# Designing a minibinder for replication termination protein

The target is replication termination protein from Bacillus vallismortis.

Target sequence: MKEEKRSSTGFLVKQRAFLKLYMITMTEQERLYGLKLLEVLRSEFKEIGFKPNHTEVYRSLHELLDDGILKQIKVKKEGAKLQEVVLYQFKDYEAAKLYKKQLKVELDRCKKLIEKALSDNF

Starting binder: NEPSELAKFMLQIYADILENNTASEDDVDDAAEFVELLEGSKRPGDQAAYPMARKYLRQLQAQYAELQAQ

Every structure and binding effect described here is a computational prediction, not a measurement.

## Mutant 1

Is it worth giving the binder glutamate in place of Phe9, aspartate in place of Arg43 and glutamate in place of Asp46? Probably, yes: binding is predicted to improve, and this becomes the baseline.

Glu9 keeps phenylalanine's contact with target Leu35 and adds a hydrogen bond to its backbone. The longer Glu46 hydrogen-bonds to target His62 as well as Tyr58. Asp43 also bonds to His62, although a salt bridge with target Asp66 gives way to neighbouring negative charges. Together, the new bonds may outweigh that cost.

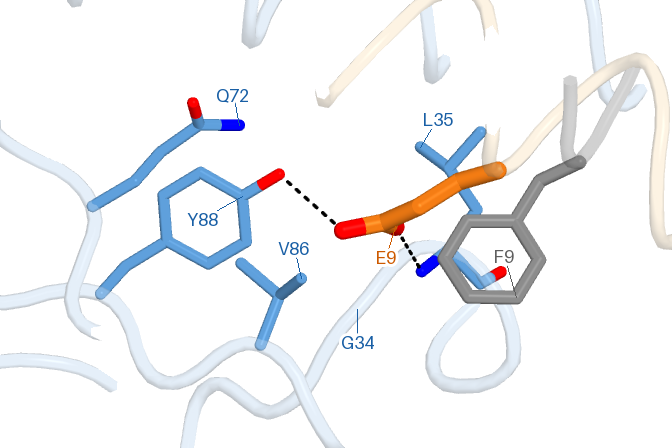
Glutamate (orange) in place of Phe9 (gray), with target residues including Gly34 and Leu35 in blue. Only one of the repeated predictions is pictured each time, with dashes for its possible hydrogen bonds; the description keeps to bonds found in a majority of the models.

## Mutant 2

Are proline in place of Glu5, tyrosine in place of Leu37 and lysine in place of Asp43 a help, a hindrance or neither? A predicted hindrance.

Lys43 restores the salt bridge to target Asp66, and Tyr37 keeps leucine's contacts. However, Pro5 cannot pair with target Lys74 as glutamate does, and binder Glu46 loses its bond to target His62. Either loss could matter.

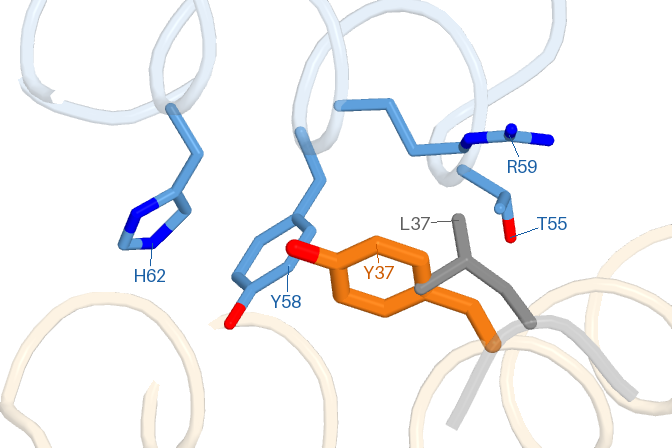
Tyrosine in place of Leu37, beside target Tyr58 and Arg59.

## Mutant 3

True or false: proline in place of Glu5 and methionine in place of Ala53 weaken binding? True, according to the prediction.

Position 53 makes no lasting target contact either way. Proline again removes the salt bridge to target Lys74, and binder Glu9 loses its bond to the target backbone. That casts suspicion on proline without isolating it.

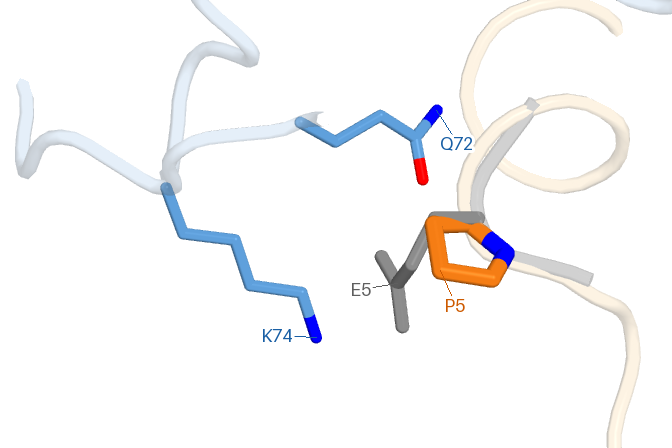
Proline in place of Glu5, near target Gln72 and Lys74.

## Mutant 4

Would phenylalanine in place of Glu9, proline in place of Asp30 and tryptophan in place of Glu33 beat the baseline? No, the baseline is predicted to bind far better.

Asp30's side chain hydrogen-bonds to both the backbone and side chains of target His54 and Thr55. Proline retains only a bond from its own backbone to Thr55. Phe9 gives up the bond to target Leu35, and Trp33 merely grazes target Asn53, where glutamate forms a hydrogen bond. Added bulk appears to be a poor exchange for these polar contacts.

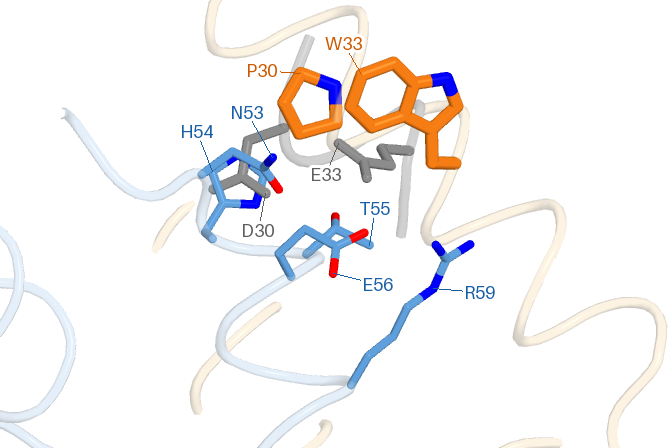
Proline in place of Asp30 and tryptophan in place of Glu33, near target Asn53, His54 and Thr55.

## Mutant 5

Is it worth trying aspartate in place of Glu5 and tyrosine in place of Asp30? Probably not; binding is predicted to fall.

Asp5 preserves the salt bridge with target Lys74, making Tyr30 the likelier cause. It lies against target Asn53 and His54 but lacks aspartate's side-chain hydrogen bonds. A small carboxylate suits the exposed backbone NH groups at the start of a helix, which is where target His54 and Thr55 sit.

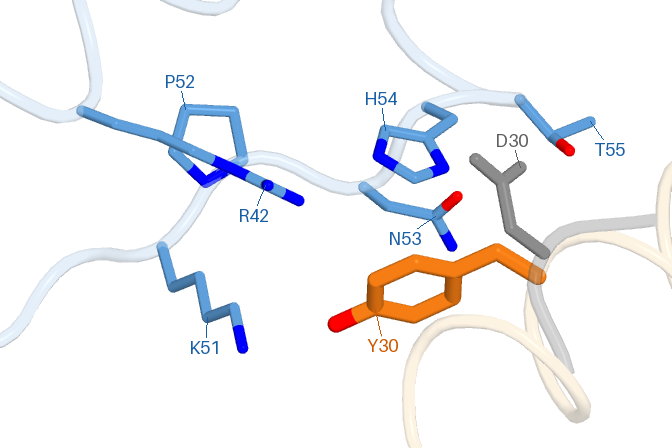
Tyrosine in place of Asp30, beside target Asn53, His54 and Thr55.

## Mutant 6

What is the verdict on serine in place of Tyr14, asparagine in place of Asp30 and serine in place of Asp43? They are expected to hinder binding.

Asn30 keeps most of aspartate's hydrogen bonds but loses the charge and the bond to the side chain of target His54. Ser43 lets go of target His62, and Ser14 loses a faint contact with target Thr55. Even an amide may fall short at position 30, though the serines could share the blame.

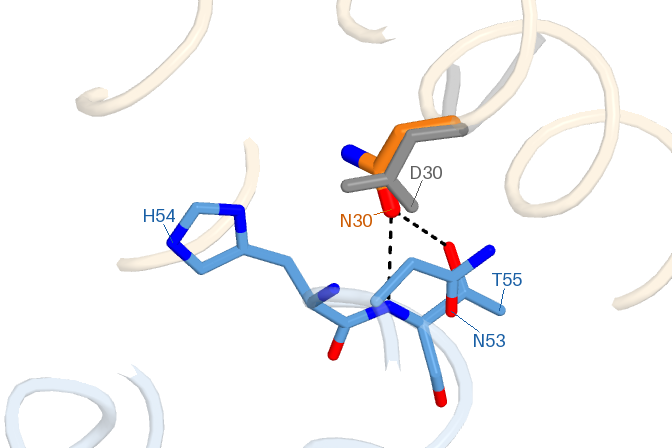
Asparagine in place of Asp30, facing target Asn53, His54 and Thr55.

## Mutant 7

True or false: with glutamine in place of Glu33 and arginine in place of Pro51, the binder falls behind the baseline? False; it is predicted to bind better, and both substitutions carry forward.

Gln33, in the second helix, still hydrogen-bonds to target Asn53 and rests against Thr55, but no longer puts a negative charge near target Glu56. Reduced repulsion is a plausible explanation. Position 51 has no stable target contact, although an indirect contribution remains possible.

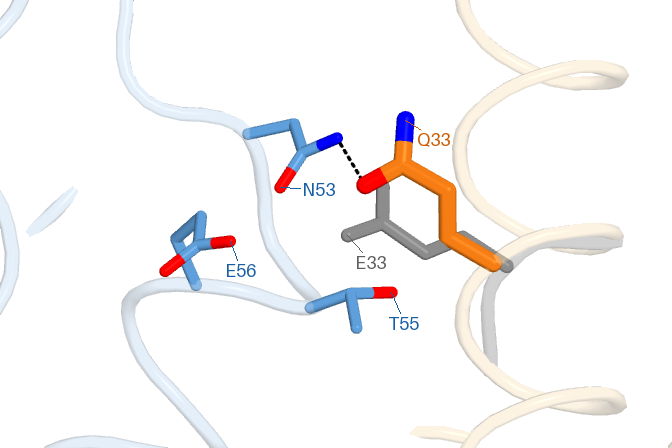
Glutamine in place of Glu33, near target Asn53, Thr55 and Glu56.

## Mutant 8

Would a mutant with glutamate in place of Gln33, proline in place of Arg51 and leucine in place of Met52 be preferred? No, predicted binding is better for the baseline.

The like-charge pairing with target Glu56 returns, supporting the repulsion idea, while positions 51 and 52 stay off the interface. A new salt bridge between binder Asp26 and target Lys51 apparently cannot compensate.

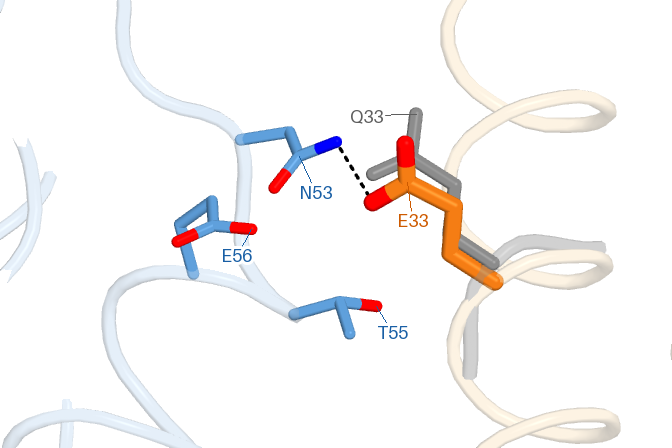
Glutamate in place of Gln33, near target Asn53, Thr55 and Glu56.

## Mutant 9

Are glycine in place of Glu2 and phenylalanine in place of Tyr14 worthwhile? Not for binding; little change is expected, so the baseline stands.

Position 2 never settles against the target, and removing Tyr14's hydroxyl costs only a glancing contact with target Thr55. Binder Gln33 gains a hydrogen bond to target Glu56, without evident benefit.

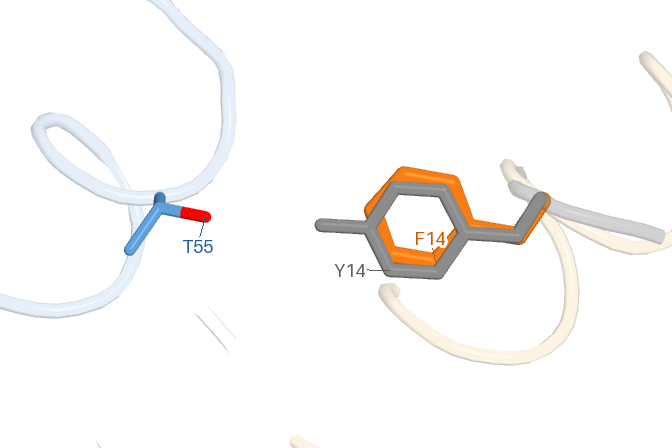
Phenylalanine in place of Tyr14, with target Thr55.

## Mutant 10

Do glycine in place of Glu2, phenylalanine in place of Tyr14 and lysine in place of Glu36 help, hinder or neither? They help slightly in the prediction, and all three join the baseline.

Only binder Lys36 separates this mutant from the previous one, so it seems to supply the edge. None of the three new residues steadily touches the target, and the sole added contact, binder Glu5 against target Val86, offers no clear explanation.

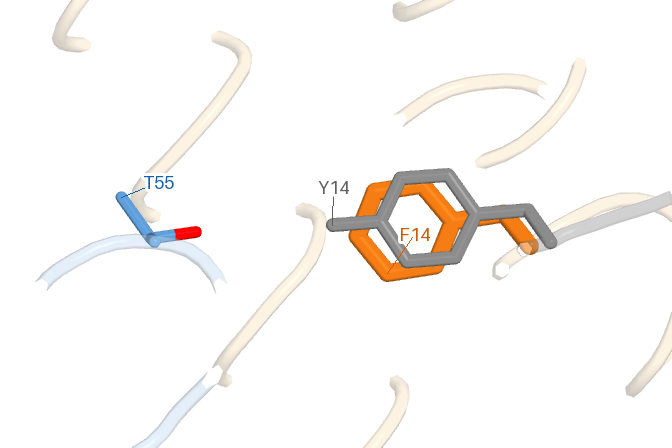
Phenylalanine in place of Tyr14, shown with target Thr55.

## Mutant 11

True or false: phenylalanine in place of Leu37, aspartate in place of Glu46 and lysine in place of Gln61 reduce binding? False; modelled binding is about the same, and the baseline stays.

Phe37 adds target His62 to leucine's contacts with Tyr58 and Arg59. Asp46 keeps both hydrogen bonds but no longer leans on target Tyr58, and binder Asp43 loses its bond to His62. Position 61 is off the interface. Gains and losses may cancel.

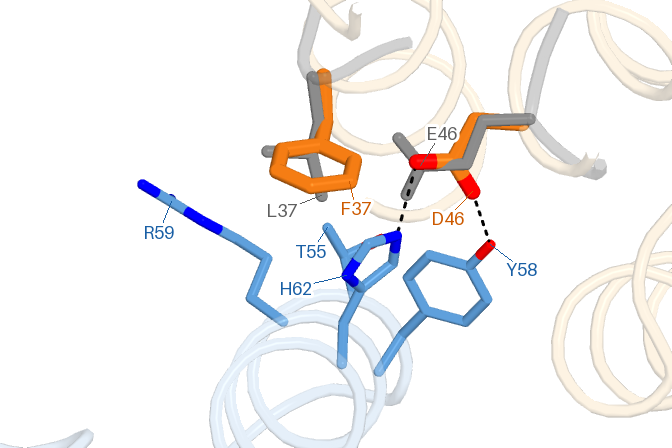
Phenylalanine in place of Leu37 and aspartate in place of Glu46, around target Tyr58, Arg59 and His62.

## Mutant 12

Would tyrosine in place of both Ile13 and Leu37, with lysine in place of Ala62, be preferable? No; neither this mutant nor the baseline has a predicted advantage.

Tyr13 keeps isoleucine's contact with target His54 but loses Leu35. Tyr37 covers the same target residues as leucine, and binder Lys62 engages none steadily. The larger rings seem tolerated, but are not carried forward.

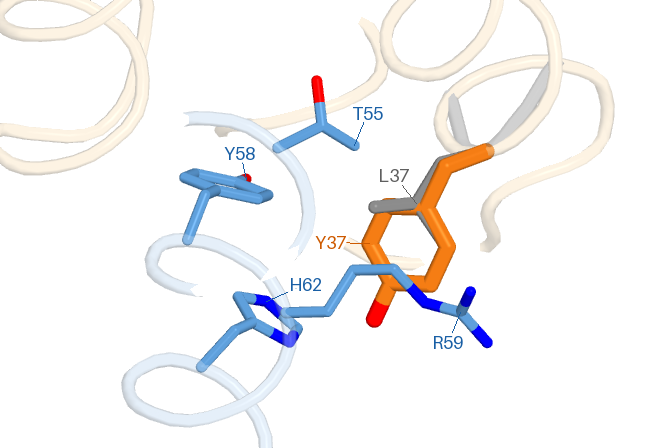
Tyrosine in place of Leu37, alongside target Tyr58 and Arg59.

## Mutant 13

Is it worth putting glutamate in place of Gly2, proline in place of Arg51 and arginine in place of Ala62? Probably not; the prediction leans toward weaker binding, with some doubt.

None of these positions holds a target contact before or after. Binder Glu46 stops resting against target Tyr58, but the contacts leave the cause unclear.

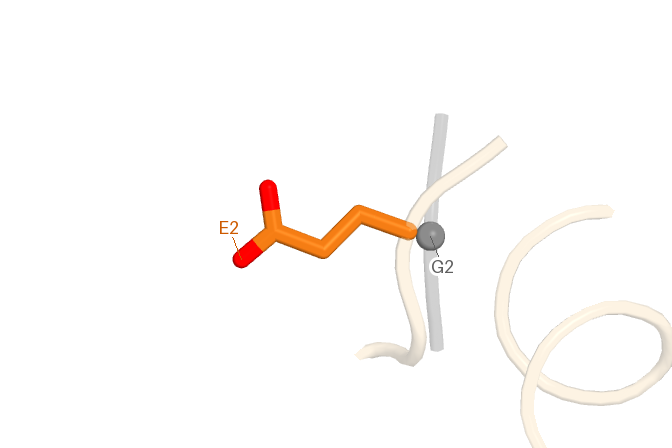
Glutamate in place of Gly2, with no target residue close enough to draw.

## Mutant 14

Help, hindrance or neither: tyrosine in place of Leu6, serine in place of Gln33 and tryptophan in place of Phe34? A large predicted hindrance.

The mutant cannot be placed reliably on the target, so its contacts are unknown. In the baseline, Leu6 nestles among target Leu35, Tyr58, Leu61 and His62, while Phe34 meets target Thr55 and Tyr58. Bigger side chains may crowd these sites, and serine may be too short to keep Gln33's bond to target Asn53.

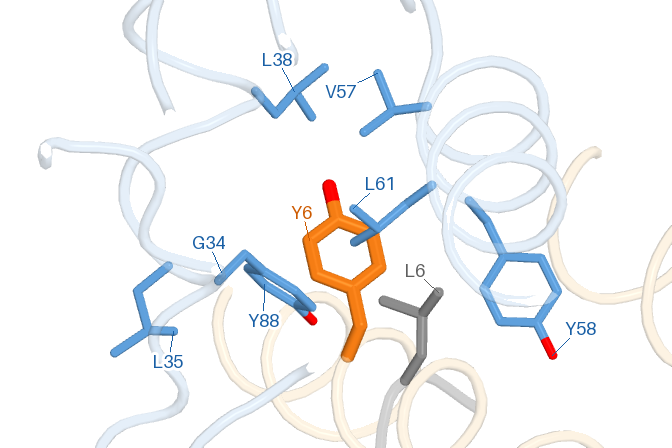
Tyrosine in place of Leu6, with target Leu35, Tyr58 and Leu61.

## Mutant 15

True or false: aspartate in place of Glu46, proline in place of Arg51 and leucine in place of Met52 loosen the binder's hold? False; it is expected to bind about as well, and the baseline is kept.

Asp46 loses glutamate's packing but still hydrogen-bonds to target Tyr58 and His62, suggesting either acid can serve. Positions 51 and 52 remain off the interface. Losing Arg51 without an evident penalty also points toward Gln33 as the source of mutant 7's gain.

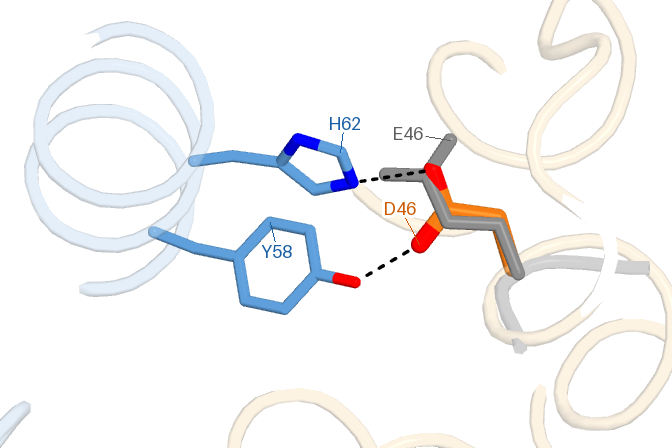
Aspartate in place of Glu46, beside target Tyr58 and His62.

## What this target wants

The best design is mutant 10, predicted to bind far better than the start. It carries Gly2, Glu9, Phe14, Gln33, Lys36, Asp43, Glu46 and Arg51.

Final binder: NGPSELAKEMLQIFADILENNTASEDDVDDAAQFVKLLEGSKDPGEQAAYRMARKYLRQLQAQYAELQAQ

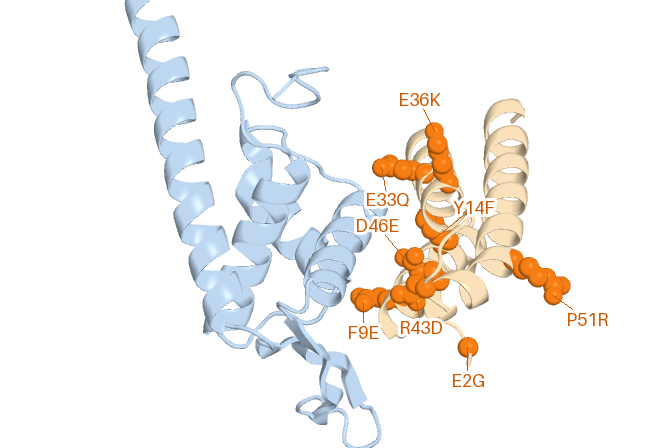
The final complex, with the target pale blue, the binder pale orange and the substituted side chains as orange spheres.

The predictions favor a hydrophobic centre bordered by well-matched polar groups. Binder Leu6, Met10, Ile13, Phe34 and Leu37 form that centre, covering the target around Leu35, His54 and Tyr58. Position 37 appears to tolerate aromatic rings.

At the edges, they favor aspartate at 30 for target His54 and Thr55, and neutral glutamine at 33 beside target Glu56. Acidic side chains suit position 5 for target Lys74, position 9 for the backbone of target Leu35, and positions 43 and 46 for target His62.

Although the evidence comes from combined substitutions, the predictions argue against replacing Asp30, putting proline at 5, restoring a negative charge at 33, or enlarging Leu6 and Phe34 together.